Editing a minibinder against CheW

The binder covers a patch of the bacterial chemotaxis protein CheW where strands, short helices and loops meet, and where nonpolar side chains lie among polar and charged ones. Every structure and every effect on binding described here is a prediction, and none has been measured.

The target sequence is: MNKNATNYQNPLQKSQRVKTLKFLIFKVGKLNLALSIERVKKVLHYTPVYSSGLNFLGVAHIGEQEITVIDLHRRLFHESQAILSGTKGYLILAQNTEGEFFGIWVGETPTLVDAPINQIRELPESYRRADTLEIASHVTVIKDKQDSLTVFILDADRLLSPVSV

The starting binder, a minibinder of 79 residues, is: MTFEEKVDKAAEKLGKVIDKYLKEDKIKRPEAIMLVNNLMTLYFFSPDKDDVDKDKIVKELSKYMPDAKDEIKEILEEL

Here is the predicted structure of the unmutated complex.
Amino acid sequence: MNKNATNYQNPLQKSQRVKTLKFLIFKVGKLNLALSIERVKKVLHYTPVYSSGLNFLGVAHIGEQEITVIDLHRRLFHESQAILSGTKGYLILAQNTEGEFFGIWVGETPTLVDAPINQIRELPESYRRADTLEIASHVTVIKDKQDSLTVFILDADRLLSPVSV
Amino acid sequence: MTFEEKVDKAAEKLGKVIDKYLKEDKIKRPEAIMLVNNLMTLYFFSPDKDDVDKDKIVKELSKYMPDAKDEIKEILEEL
């Protein structure tokens, strides 16, 4: 007769909950990018963006504030891609760790996702220094139905800095 | 060396090949970024597999970097 009838405790099954972090995920070209939800203040419908003199930075008037807006498509790919006819997209209002507000212009509706901490990996250093994804710090893969989505987690403190070349 | 450590080392070397091609204007930035995205999907996040699909990686990279094919193969032989 088994004397352990009251509490079945398998450390691998019951007493462990996988800790998760919450991200706002959005597409830029064919990439899936993310910000930690702690960086995100709100998501707005597109607001007109005016040039600031840099090719990937602009300015939007949001209420009575002027907010720097980042065109991530241009920052990453060095080329413009018009948002499809019939949608003007969204602005993600976010804040870096220094408290500076900024916006990110995206073409499609962002979504919220929880990702397990143990599935979040630091990007290899060569990829951050290869001048392709220097604005990302981590990567995860998220199952979406039958697909796997590679999601690059942005470093909010690197988005306003100039890119070399 | 663990399999994950070997994969990380190979990925670092492949990243340098991609960066060299980009800086020499042999590929465009959208192509370079797509290659990085595919590499992350194909073998950084295939847990439970002892085998990376090396032939698929060589095939995908050689489309855009054909004269690096032998270098790519040498890097992957370390896995």

The binder's second helix runs across the patch, from target L76 and F77, past L31, Y127 and F152, to R121. Its first helix lies alongside, near target R121, S126 and Y127. Each round edits the running best, which changes only when a variant surpasses it.

The first round tries L39F, replacing a second-helix leucine that rests against target Y127. In silico, L39F should lower affinity for the target. The variant has no reliable placement on CheW, so its contacts cannot be read, but the larger, rigid ring may not fit beside the tyrosine. The starting design remains the running best.

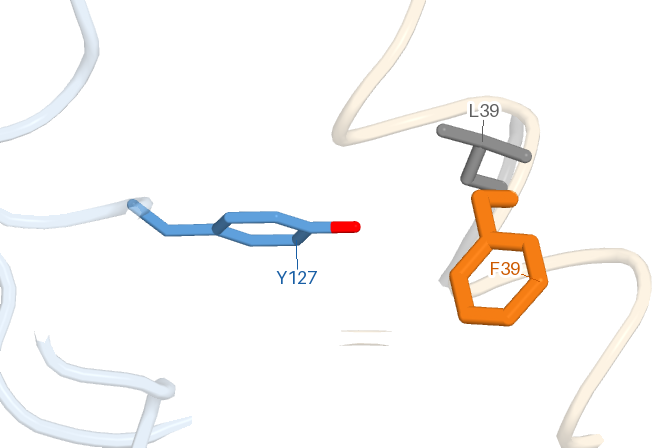
L39F beside target Y127, with the old side chain in gray, the new one in orange and the target in blue. The close-ups each come from a single predicted structure, whose polar contacts are dashed; the description keeps to bonds found in a majority of the models.

Next comes K16L+N37E+K69E. Binder K16 grazes target S126, N37 lies against target L31 and F152, and K69, in the fourth helix, has no lasting contact. If these edits are made, the binder is predicted to bind about equally well. L16 settles against S126, E37 touches target T150 and F152, and E69 stays clear. The effects may be small or may cancel, and none of the edits is kept.

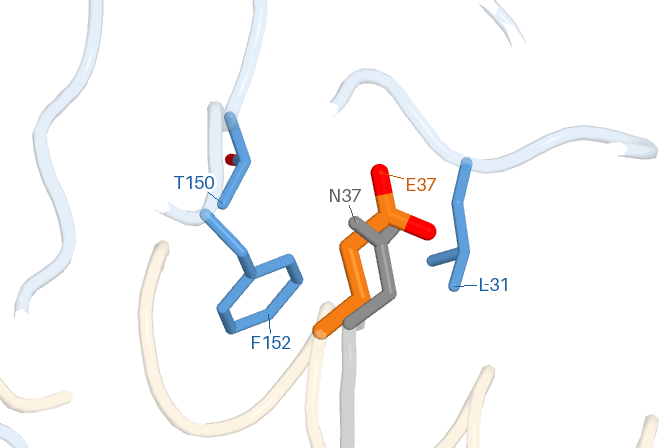
N37E with target L31, T150 and F152.

E12S+L39I changes both contacting helices. Binder E12 hydrogen-bonds through its backbone to target S126, and L39 leans on target Y127. The pair registers as a predicted improvement on the running best and is carried forward. S12 only brushes target P124 and S126, I39 only brushes Y127, and binder P30 picks up target E79. Lighter contact at both edited sites does not explain the gain, and neither edit can be credited alone.

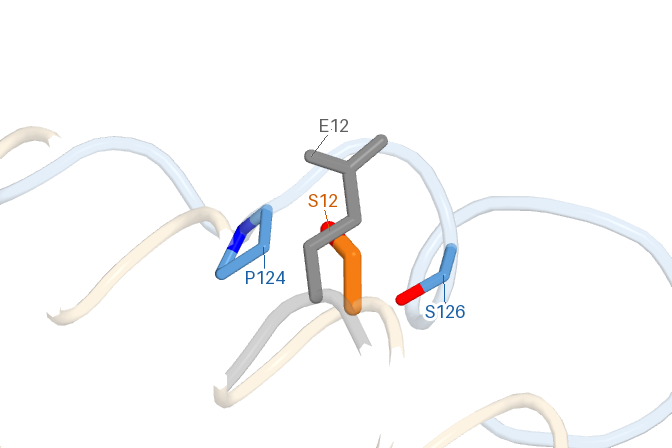
E12S near target P124 and S126.

The following round makes I33L, where the binder's isoleucine sits among target L31, L76 and F77. The I33L form is expected to grip the target more tightly, and becomes the running best. Leucine keeps those partners and adds target L133, although binder P30 loses E79. Branching farther from the backbone probably lets it fill this nonpolar hollow more fully.

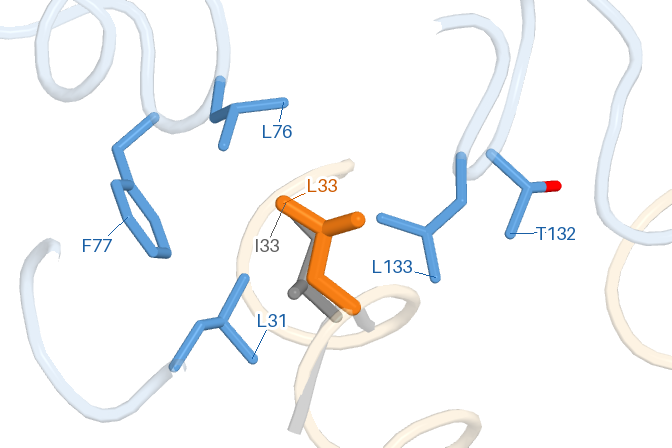
I33L among target L31, L76, F77, T132 and L133.

F44V alters a ring, farther along the second helix, that covers target R121, V139 and V141. With F44V in place, the binder is predicted to underperform the running best by a wide margin. Valine still reaches those residues and adds target T140, while binder R29 loses its contact with target D131. A short, branched side chain probably buries less of this surface, and it also suits a helix less well. F44 stays.

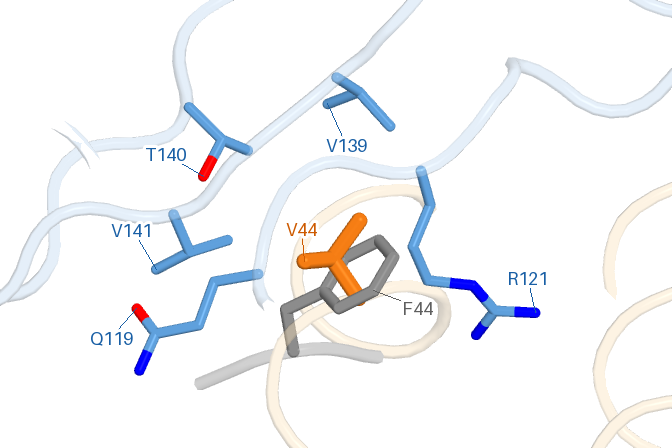
F44V with target Q119, R121, V139, T140 and V141.

V36K+F45N+D48N makes three edits in the second helix. Binder V36 contacts target Y127 and F152, F45 skims target V141 and S148, and D48 has no stable partner. In silico, the combination should raise affinity, and all three edits are kept. K36 lies along target Y127 and L133, with a hydrogen bond to T132 and a backbone one to Y127. N45 skims target K143 and S148, and N48 stays free. Binder S12 gains a hydrogen bond to the backbone of target S126, while A11 loses its bond to Y127. Lysine's nonpolar stem and polar tip plausibly suit this mixed site, though its share is not isolated.

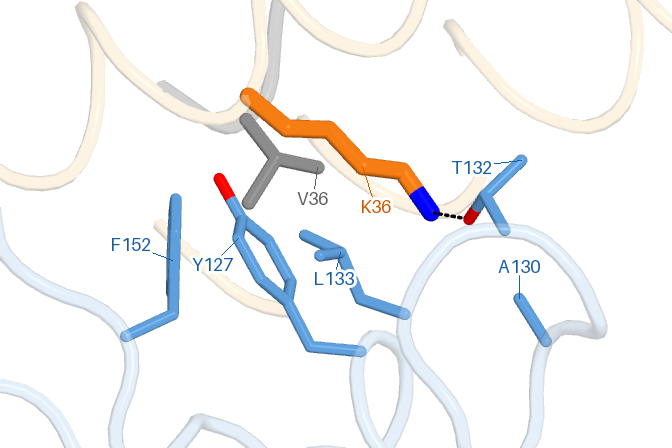
V36K with target Y127, A130, T132, L133 and F152.

A11Q+S12L enlarges neighbors in the first helix. Binder A11 sits against target P124, and S12 is hydrogen-bonded to target S126. If both edits are made, the binder is expected to bind far worse, so they are dropped. No dependable complex emerges. Leucine lacks serine's hydroxyl and glutamine needs more room than alanine, so either could disturb this close approach.

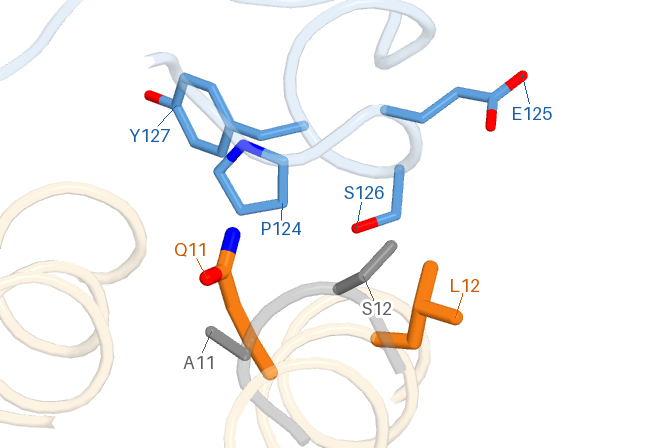
S12L and A11Q near target P124, E125, S126 and Y127.

In E4G+L33E+N45R, the binder gives up E4, which forms a salt bridge with target R121, L33, which nestles in the hollow around target L76 and F77, and N45, which grazes target K143 and S148. The predicted result is a large regression from the running best, and the variant's position on CheW is uncertain. Burying a charge among nonpolar residues is a likely cost, but losing the salt bridge or bringing arginine near K143 could also contribute.

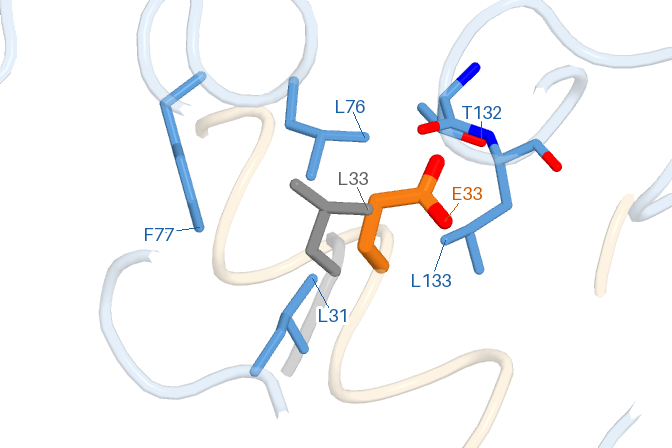
L33E, laid onto the earlier design's pose, with target L31, L76, F77, T132 and L133.

K36F+T41Y introduces aromatic rings. Binder K36 engages target Y127, T132 and L133, while T41 hydrogen-bonds to target T150. This form is predicted to grip the target far less tightly and is set aside. The complex is too uncertain to interpret. Both edits add bulk and replace a hydrogen-bonding side chain, and this round cannot separate them.

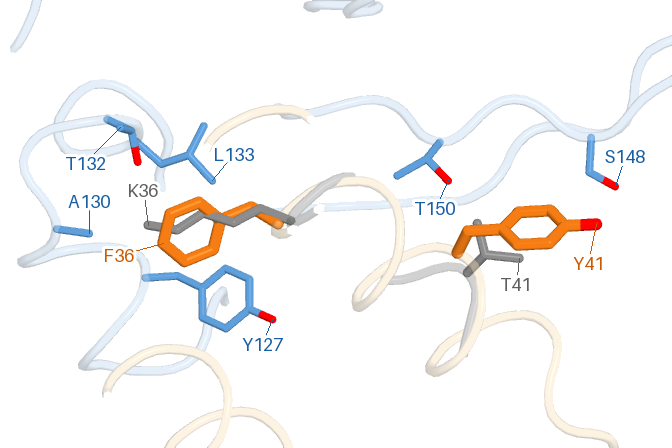
K36F and T41Y with target Y127, A130, T132, L133, S148 and T150.

N37E now returns by itself, at a binder asparagine touching target L31, T150 and F152. With N37E in place, the binder is predicted to outperform the running best, and the edit is kept. Glutamate has the same partners, so the contacts offer little explanation, though its longer side chain and greater helix preference may help. Its earlier neutral showing came with other edits and on a different background.

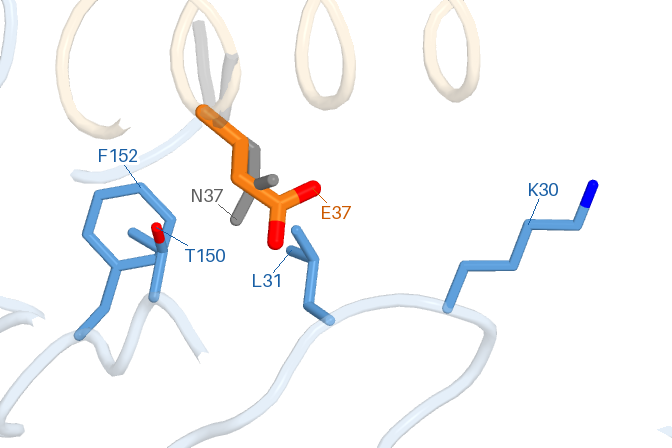
N37E with target K30, L31, T150 and F152.

E37K+F44M reverses the charge of that glutamate and replaces the binder ring lying over target R121, V139, T140 and V141. In silico, the pair should not appreciably alter affinity, and it is not adopted. K37 keeps the glutamate's partners, M44 retains R121 and V141, and binder R29 gains contacts with target L76, H78 and D131. Unless the effects cancel, length seems to matter more than charge at 37, and methionine supplies reach at 44 that valine lacked.

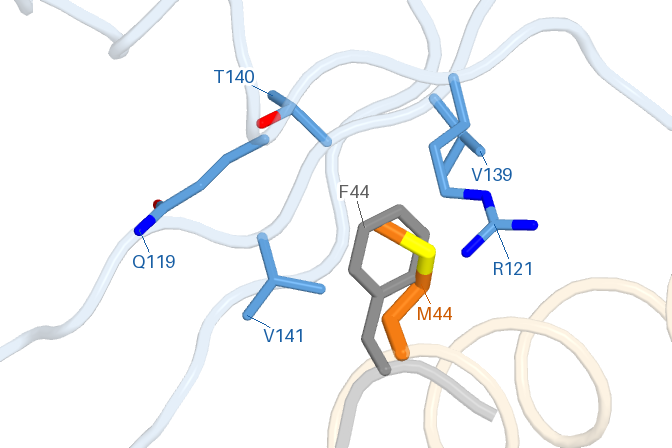
F44M with target Q119, R121, V139, T140 and V141.

S12T adds a methyl group to the binder serine that hydrogen-bonds with target S126, including its backbone. If S12T is made, the binder is predicted to bind worse. Threonine presses against S126 and keeps the bond from its own backbone, but loses the others, and binder F44 loses target T140. The methyl probably hinders the hydroxyl's positioning, so serine stays.

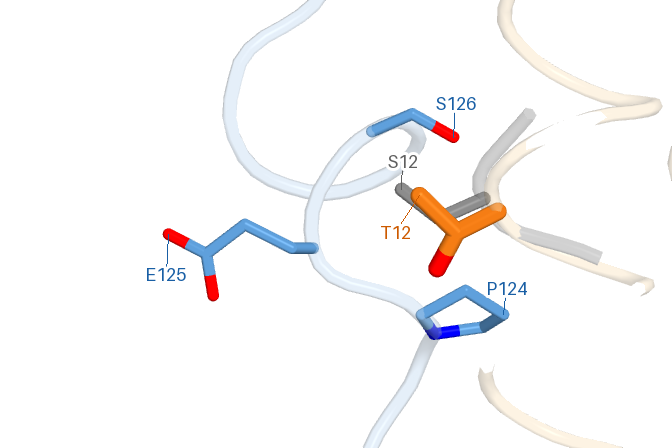
S12T near target P124, E125 and S126.

T41Y is then tried alone, replacing the binder threonine bonded to target T150. The prediction is essentially no change from the running best, which keeps T41. Tyrosine finds no lasting partner, while binder M40 gains T150 and binder Y43 gains target P124 and V139. The hydrogen bond appears dispensable, which points to K36F as the likelier problem in the earlier pair.

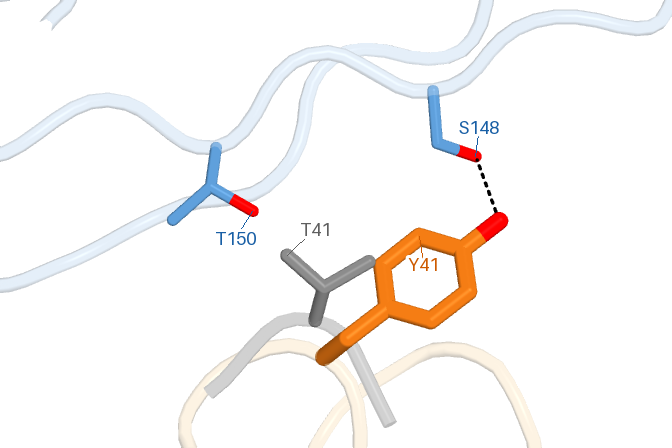
T41Y near target S148 and T150.

In D19A+K49S, binder D19 in the first helix lightly touches target S126, A130 and T132, and K49 has no regular contact. This form is expected to grip the target far less tightly and is discarded. Neither new residue holds a contact, but binder E4 loses its salt bridge to target R121, and S12 its bond to the backbone of S126. The first helix may have shifted, though the local contacts do not show why.

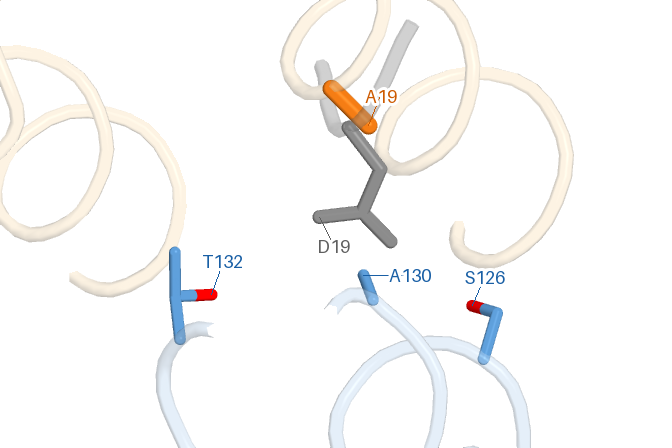
D19A near target S126, A130 and T132.

D8N+P47L edits a first-helix aspartate that by now only grazes target P124, and a second-helix proline with no steady partner. With both in place, the binder is predicted to outperform the running best, and both carry forward. N8 brushes target E122 and P124, L47 brushes target R121, and binder R29 gains contacts with target L76, H78 and D131. Removing a negative charge near E122 could help, as could relieving a helix of proline.

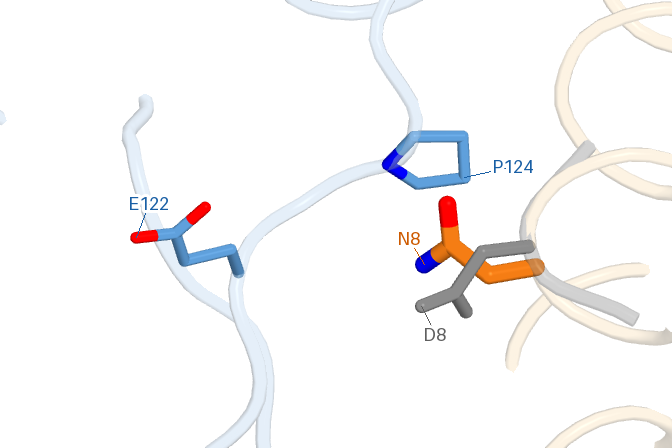
D8N near target E122 and P124.

E37W+N48T replaces the binder glutamate against target L31, T150 and F152, and an asparagine just reaching target K143. In silico, the pair should lower affinity greatly, and it is not kept. No trustworthy binding arrangement is found. Tryptophan may be too bulky for a site that accepts slender side chains, although N48T could share the cost.

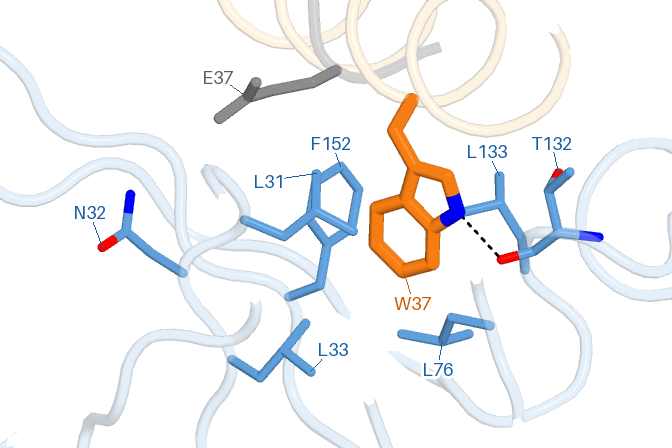
Binder E37W with target L31, N32, L33, L76, T132, L133 and F152.

G15A+R29K involves a first-helix glycine close to target S126 and Y127, and a second-helix arginine that contacts target L76, F77, H78 and T132 and forms a salt bridge with D131. If these edits are made, the binder is predicted to bind far worse. A15 presses on Y127, while K29 keeps the hydrogen bonds but loses the salt bridge and the snug contact with H78. Either crowding at 15 or the loss of arginine's broad, flat tip could be responsible.

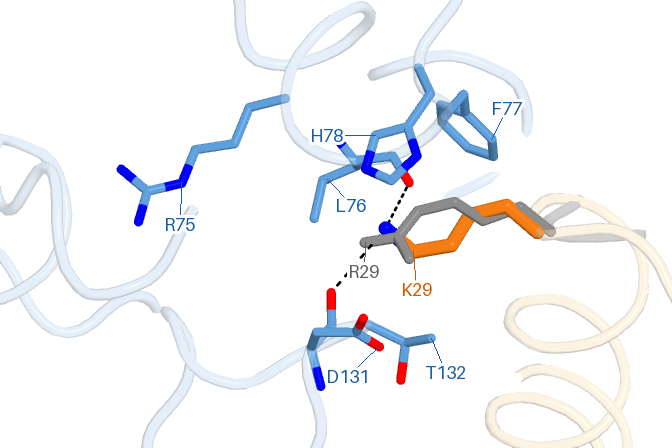
R29K with target R75, L76, F77, H78, D131 and T132.

The best design overall is the one reached with D8N+P47L. It carries D8N+E12S+I33L+V36K+N37E+L39I+F45N+P47L+D48N, has a confidently modelled interface, and is predicted to bind far better than the start.

Its sequence is: MTFEEKVNKAASKLGKVIDKYLKEDKIKRPEALMLKENIMTLYFNSLNKDDVDKDKIVKELSKYMPDAKDEIKEILEEL

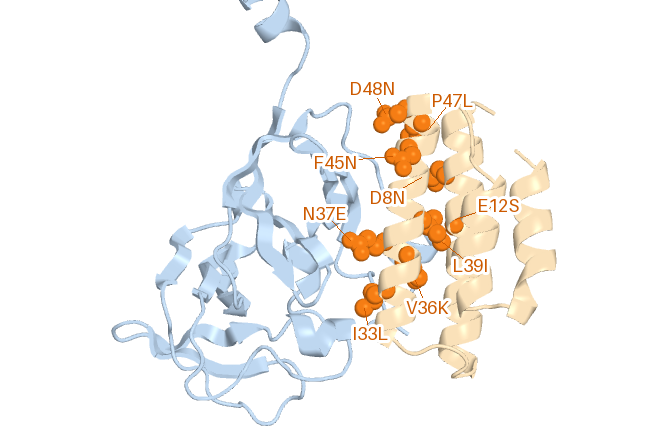
The final complex, with the target in pale blue, the binder in pale orange and side chains that differ from the start as orange spheres.

The predictions favor a second helix with nonpolar anchors: leucine at binder position 33 in the hollow by target L76 and F77, M40 (never varied) against target L123, Y127 and F152, and a large side chain at 44 over target R121 and V141. They favor long, flexible residues with polar tips at binder positions 36 and 37, and arginine at 29 toward target D131, though the evidence for 29 and 36 comes from combined edits. On the first helix, they favor serine at 12 beside target S126, and the best design retains E4 opposite target R121 and small residues at 11 and 15.

They disfavor phenylalanine at binder position 39, valine at 44 and threonine at 12. Less certainly, they argue against bulky rings at 36 and 37, a buried charge at 33, and changing D19 and K49 together, however peripheral those residues look.